Client: The target is a carrier domain-containing protein from Ideonella sakaiensis.

Target sequence: METARAWLDRVAEEDFGAGLAGLPEDAKLRDHGLDSLDVLELTMAVEDAFGCEIDDAEVGDIDNVTVGRMLDLLERHAGLRRA

Starting nanobody, numbered sequentially: QVQLVESGGGLVQPGGSLRLSCAASGFTLSDTNSYWVRQAPGKGPEWLSHMDAGGGRIKYTDSVKGRFTISRDNAKNTLYLQMNSLKPDDTAVYYCVARTRGRHRPDYWGQGTQVTVSS

In silico complex, binder last:
């Protein structure tokens, strides 16, 4: 089974062309090739992959979503081990 | 050439309604993920609503849920945003955005239409 980190790094690279591997958890996605609409699509990709629903409140400020926030969402909704 | 043109903005009183249109040319909207985004003075862009290419997935940001409705008329290649129960905080320039499916595809943005909600 993929960890949450592995899933995130793979999907960001494969679907969005964004290299997140090795970034600290406080790295903002917008600083690494994912604009706010990309982040919205990434959260929907989580919903599609794991059959869940993620509220906007859980995402927070979409312009400031971090690697760590995405890992939190994956742990919570997909049940994946973090790393 | 690819073009998105928003229309339907204007001045409206609090509690009023407006319907925004976004006419696409040069590509087919139903092949794209479509979004409505707004930008208030001095603020960054705020996404409001999303419709996927197939039209089956629709999403709204919390601040507009229940008040705004996204729709698309594929025959007219036009995206719409019905805005009800408008508040002064809804004052912004409203943009439609189309994003083709696949990696590294560019966004297409309209030039925007001004919505002003004021007494």
């Amino acid at each position: 089974m993929e960890t949450a980190r592995a899933w995130l790094d793979r999907v960001a690279e494969e679907d969005f062309g964004a290299g997140l591997a090795g970034l600290p958890e406080d790295a903002k996605l917008r600083d690494h090739g994912l604009d706010s609409l990309d982040v919205l699509e990434l959260t929907m990709a989580v919903e599609d992959a794991f059959g869940c629903e993620i509220d906007d409140a859980e995402v927070g400020d979409i312009d400031n979503v971090t690697v760590g926030r995405m890992l939190d969402l994956l742990e919570r909704h997909a049940g994946l081990r973090r790393a | 050439q690819v073009q998105l043109v928003e229309s339907g903005g204007g001045l409206v009183q609090p509690g009023g309604s407006l319907r925004l249109s976004c006419a696409a040319s040069g590509f087919t909207l139903s092949d794209t993920n479509s979004y409505w985004v707004r930008q208030a003075p001095g603020k960054g862009p705020e996404w409001l609503s999303h419709m996927d290419a197939g039209g089956g997935r629709i999403k709204y940001t919390d601040s507009v849920k229940g008040r705004f409705t996204i729709s698309r008329d594929n025959a007219k290649n036009t995206l719409y945003l019905q805005m009800n129960s408008l508040k002064p905080d809804d004052t912004a320039v409203y943009y439609c955005v189309a994003r083709t499916r696949g990696r590294h595809r560019p966004d297409y943005w309209g030039q925007g239409t001004q919505v002003t909600v004021s007494s």

Consultant: Every structure and effect on binding here is a prediction, plausible but unmeasured.

Client: What do N33R in CDR1 and K59H in CDR2 do?

Consultant: They are expected to hurt, and the variant cannot be placed reliably. Originally, Asn33 only grazes target Glu41, while Lys59 lies against target Leu40 and Met44 and forms a salt bridge with Glu47. Mostly neutral histidine could forfeit that bridge, though either mutation may be responsible.

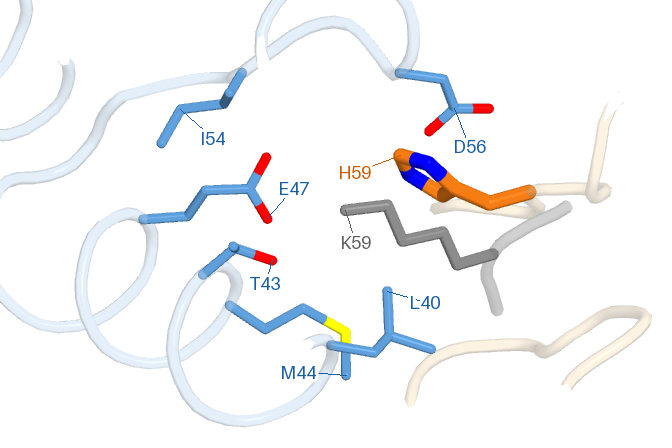
K59H near target Leu40, Met44 and Glu47, with the old side chain gray, the new orange and the target blue. Throughout, dashed lines are the polar contacts of just the one model drawn; the text follows the consensus of the predictions, so the two can differ.

Client: What about Y35H in CDR1, with V97A, R99L and R103Y in CDR3?

Consultant: The calculation strongly disfavors them and leaves the pose uncertain. Tyr35 and Val97 normally cover target Leu37, Arg99 pairs with target Asp35 and Asp38, and Arg103 with Glu13. Removing two positive charges facing an acidic surface is probably costly.

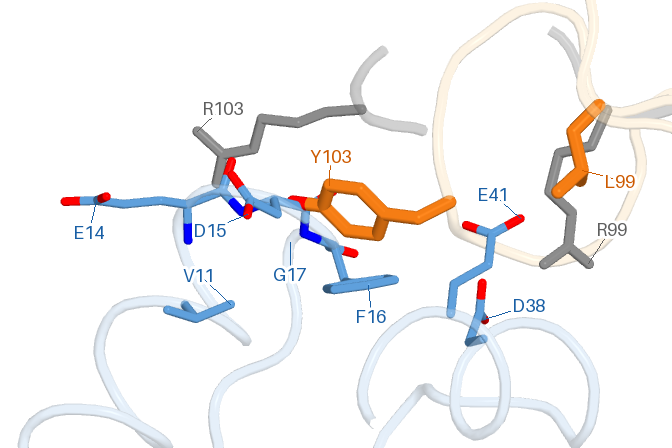
R103Y and R99L overlaid on the earlier pose, near target Glu14, Asp15 and Asp38.

Client: And Y35F with R99K?

Consultant: This variant comes out ahead in the prediction and becomes the best design so far. Phe35 keeps tyrosine's contacts with target Leu37, Leu40 and Glu41, minus the hydrogen bond to Glu41. Lys99 retains both aspartate bridges, and binder Gly102 gains a backbone hydrogen bond with target Asp15.

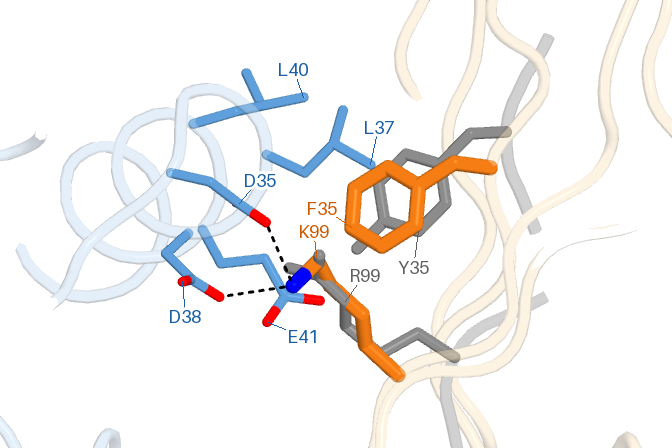
R99K and Y35F with target Asp35, Leu37, Asp38, Leu40 and Glu41.

Client: What if F35Y alone restores the tyrosine?

Consultant: That is predicted to be harmful, so Phe35 stays. The hydrogen bond to target Glu41 returns, but binder Gly102 and Arg105 lose theirs to the backbone of target Asp15 and Phe16. Accommodating the hydroxyl may cost more than its bond earns.

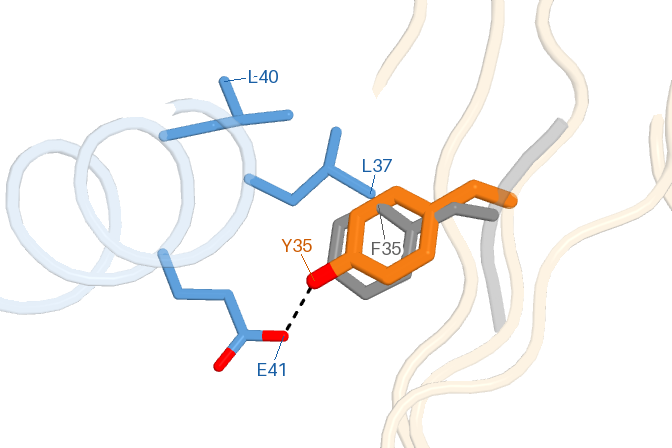
F35Y beside target Leu37, Leu40 and Glu41.

Client: How about R57K in CDR2 and R105M in CDR3?

Consultant: The pair comes out behind in the prediction. Lys57 still bridges target Glu47 and Asp48 but loses arginine's contact with Met44. Met105 gives up a salt bridge to target Asp38 and hydrogen bonds to the backbone of Phe16 and Gly33. Either loss could matter.

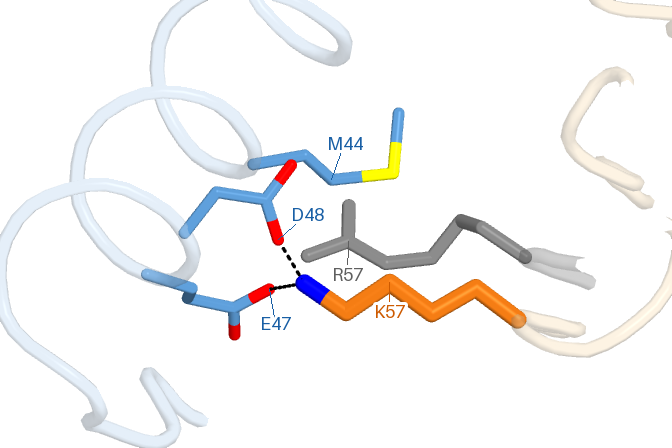
R57K with target Met44, Glu47 and Asp48.

Client: What does R103H do?

Consultant: It is predicted to be harmless but no gain, so Arg103 remains. Histidine trades the salt bridge with target Glu13 for contact with Gly17, suggesting that this bridge is dispensable.

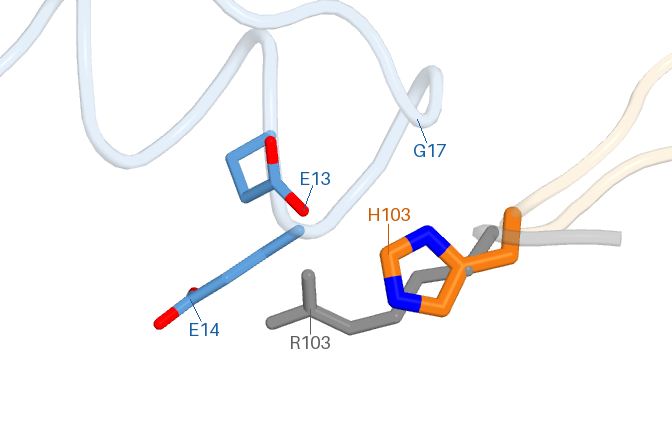
R103H near target Glu13, Glu14 and Gly17.

Client: And V97W with G102A?

Consultant: They are expected to hurt badly, and no dependable pose emerges. Tryptophan may be too bulky where Val97 meets target Leu37. Alanine could also restrict the backbone shape that lets Gly102 bond with target Asp15.

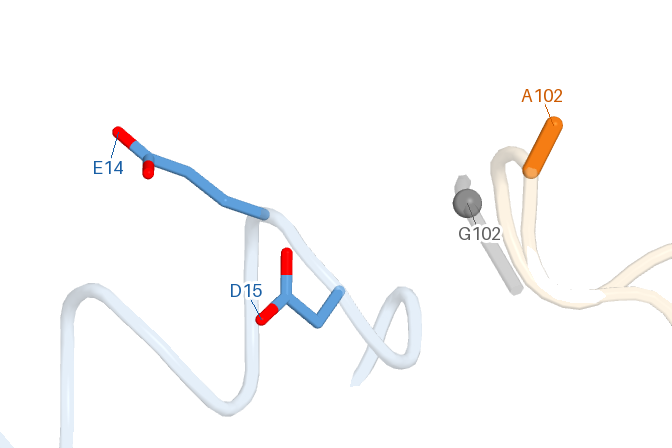
G102A near target Glu14 and Asp15.

Client: What happens with F35Y plus R101P in CDR3?

Consultant: The calculation disfavors it. Tyr35 bonds to target Glu41, but proline loses Arg101's salt bridge to that residue, and binder Val37 and Val97 leave target Leu37. F35Y alone already falls behind, so proline's share is unclear.

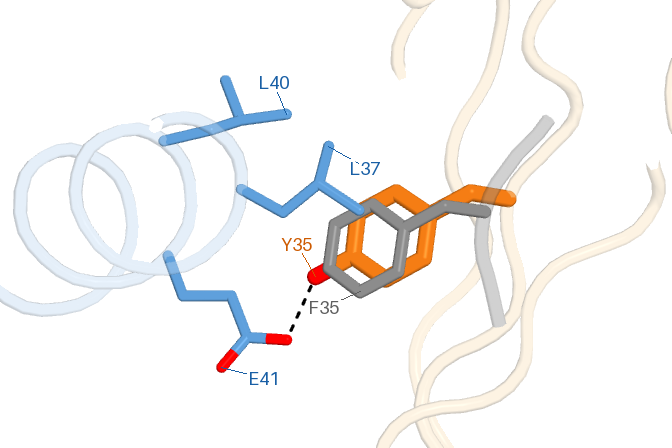
F35Y with target Leu37, Leu40 and Glu41.

Client: And F35Y with R101G?

Consultant: This falls far behind in the prediction, with no trustworthy pose. Since F35Y alone does less damage, glycine appears to add to it. It removes the charge facing target Glu41, as proline does, but may also loosen the loop.

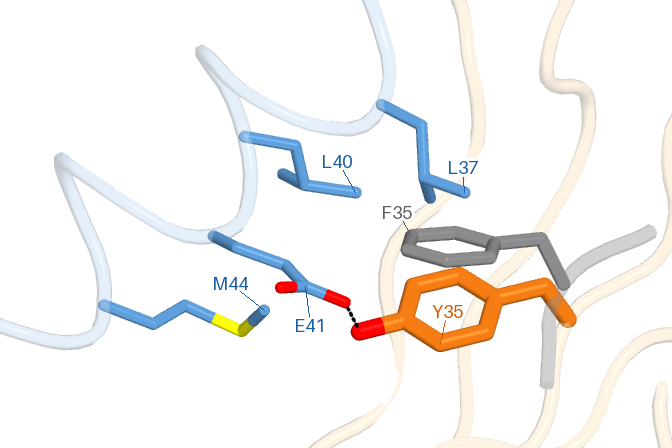
F35Y near target Leu37, Leu40, Glu41 and Met44.

Client: What about K99N by itself?

Consultant: It is predicted to be very harmful, leaving the binder's placement uncertain. Lys99 reaches past target Leu37 to pair with Asp35 and Asp38. Short, neutral asparagine cannot make those salt bridges, which suggests they anchor the interface.

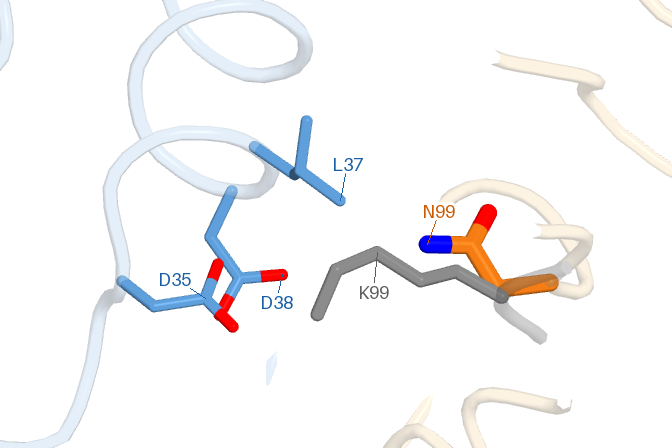
K99N with target Asp35, Leu37 and Asp38.

Client: What does F35A do?

Consultant: It is expected to help, giving a new best design so far. Of the ring's target partners, alanine keeps only Leu37. However, binder His50 in CDR2 now meets target Leu40 and Glu41, and binder Lys65 pairs with target Asp56. Neighbors may compensate for the missing ring.

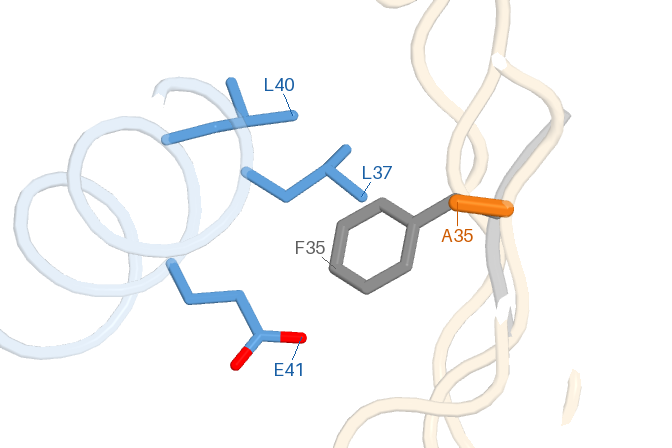
F35A beside target Leu37, Leu40 and Glu41.

Client: And G102R on that design?

Consultant: The calculation disfavors it. Glycine's backbone hydrogen bond to target Asp15 disappears, and neighboring Arg101 loses its hold on target Asp15 and Phe16. Even beside acidic residues, loop shape seems to matter more here than added charge.

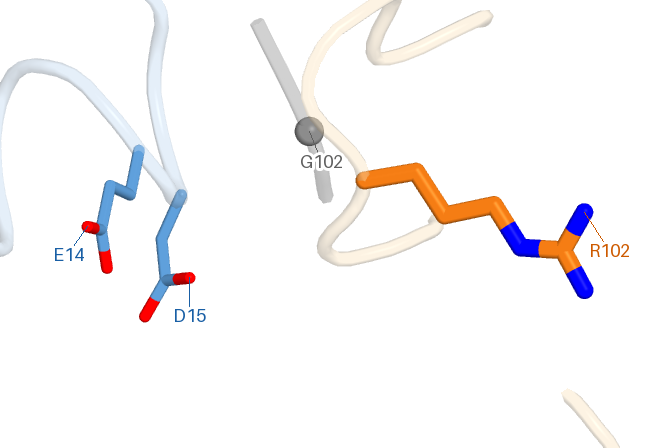
G102R near target Glu14 and Asp15.

Client: What about A35F with H104R, P106S and D107T in CDR3?

Consultant: Together they come out ahead in the prediction and form the best design so far. Phe35 again covers target Leu37, Leu40 and Glu41, and binder Lys59 and Thr61 gain bonds to target Glu47 and Asp56, respectively. Thr107 removes a negative charge near target Asp35 and Asp38, plausibly easing repulsion. Positions 104 and 106 make no lasting contact before or after, and no single mutation can be credited.

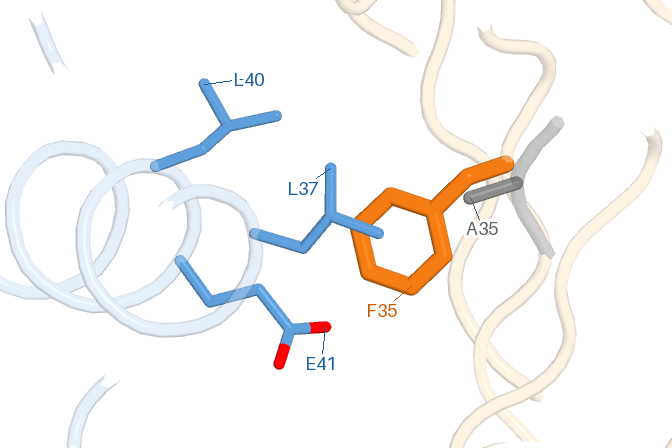
A35F with target Leu37, Leu40 and Glu41.

Client: How do T32V in CDR1, F35Y, K99H and R103P fare?

Consultant: They are expected to hurt considerably. His99 replaces two salt bridges with a hydrogen bond to target Asp38, and Pro103 loses target Glu13. Tyr35 bonds to target Glu41 as binder His50 lets go of it, while position 32 stays off the target. Given K99N, the lost charge at 99 is a likely contributor.

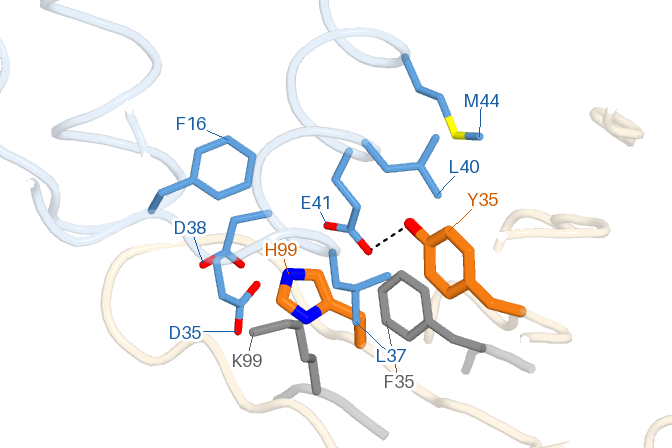
F35Y and K99H near target Asp35, Leu37, Asp38 and Glu41.

Client: And R57N, K59I, G102N and T107Y?

Consultant: The calculation strongly disfavors them and finds no convincing pose. Arg57 and Lys59 normally lie against target Met44 and both pair with Glu47, so neutral replacements probably undo that patch. Positions 102 and 107 only brush the target beforehand, though their mutations may contribute.

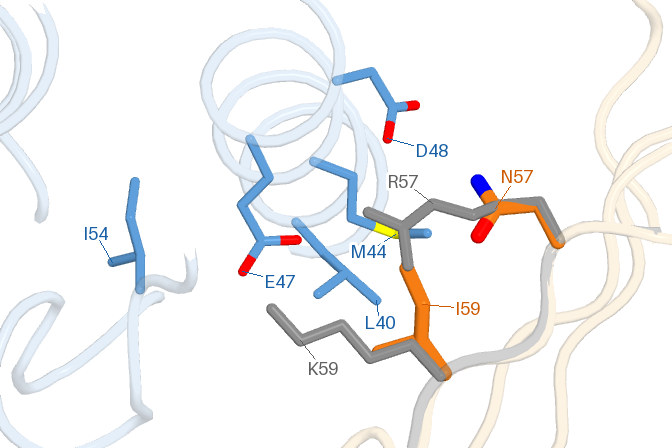
K59I and R57N overlaid on the earlier pose, near target Met44, Glu47 and Asp48.

Client: What about F35M, V97R, G102L and R105Q?

Consultant: These are predicted to be very harmful. The pose shifts, Met35 loses target Leu37 and Leu40, and Leu102 makes little contact. Gln105 bonds to the target backbone at Asp15 and Phe16, while Arg97 takes over Arg105's bridges to Asp38 and Glu41. Those new bonds apparently cannot offset the disruption.

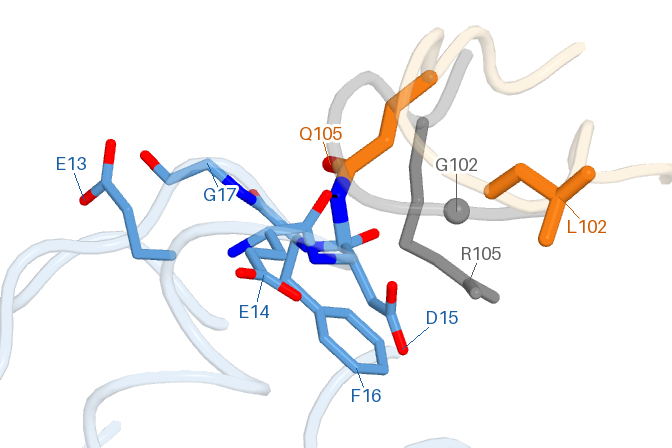
R105Q and G102L near target Glu14, Asp15 and Phe16, with the old binder overlaid on the new pose.

Client: And F35Y, G55N in CDR2, K99R and R104H?

Consultant: This variant lands far behind in the prediction. Arg99 keeps lysine's bridges, and positions 55 and 104 remain out of contact. Tyr35 bonds to target Glu41, but binder Arg105 loses that partner, and both binder Val37 and Val97 leave target Leu37. The contacts do not fully explain so large a drop.

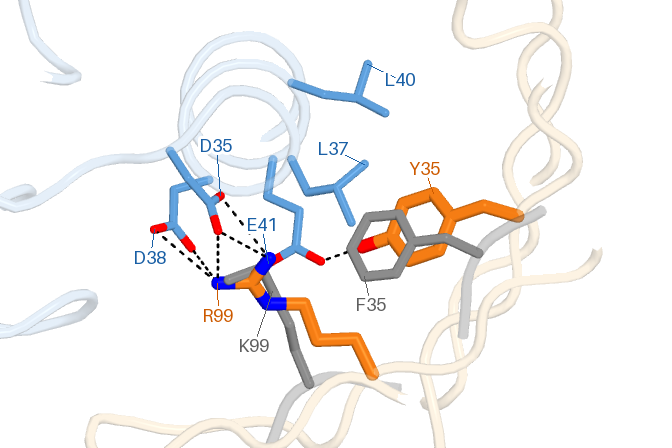
K99R and F35Y with target Asp35, Leu37, Asp38 and Glu41.

Client: Which design is best overall?

Consultant: The one carrying Y35F, R99K, H104R, P106S and D107T. It comes out far ahead of the start, with a confidently predicted interface.

Final sequence: QVQLVESGGGLVQPGGSLRLSCAASGFTLSDTNSFWVRQAPGKGPEWLSHMDAGGGRIKYTDSVKGRFTISRDNAKNTLYLQMNSLKPDDTAVYYCVAKTRGRRRSTYWGQGTQVTVSS

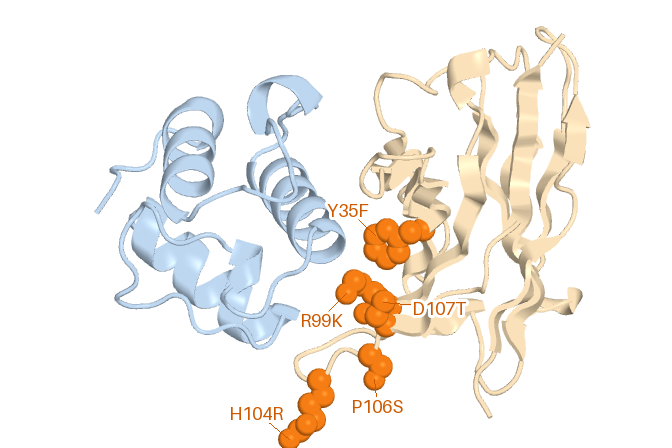
The final complex, target pale blue and binder pale orange, with side chains that differ from the start as orange spheres.

Client: What does this target want from a binder?

Consultant: The predictions favor nonpolar contact with its Leu37 and Leu40, surrounded by positive charges. Binder Phe35, Val37, Trp47 and Val97 supply that center, and alanine also works at 35. Around it, Lys99 serves target Asp35 and Asp38, Arg105 serves Asp38 and Glu41, and Arg57 and Lys59 cover Met44 and pair with Glu47. Binder Asn33 and His50 hydrogen bond to target Glu41, and Thr61 to Asp56.

The calculations favor keeping glycine at 102 and, less certainly, a small nonpolar residue at 97 and a neutral one at 107, while 103 tolerates histidine. They argue against tyrosine at 35, glycine at 101 and, most clearly, losing the positive charge at 99.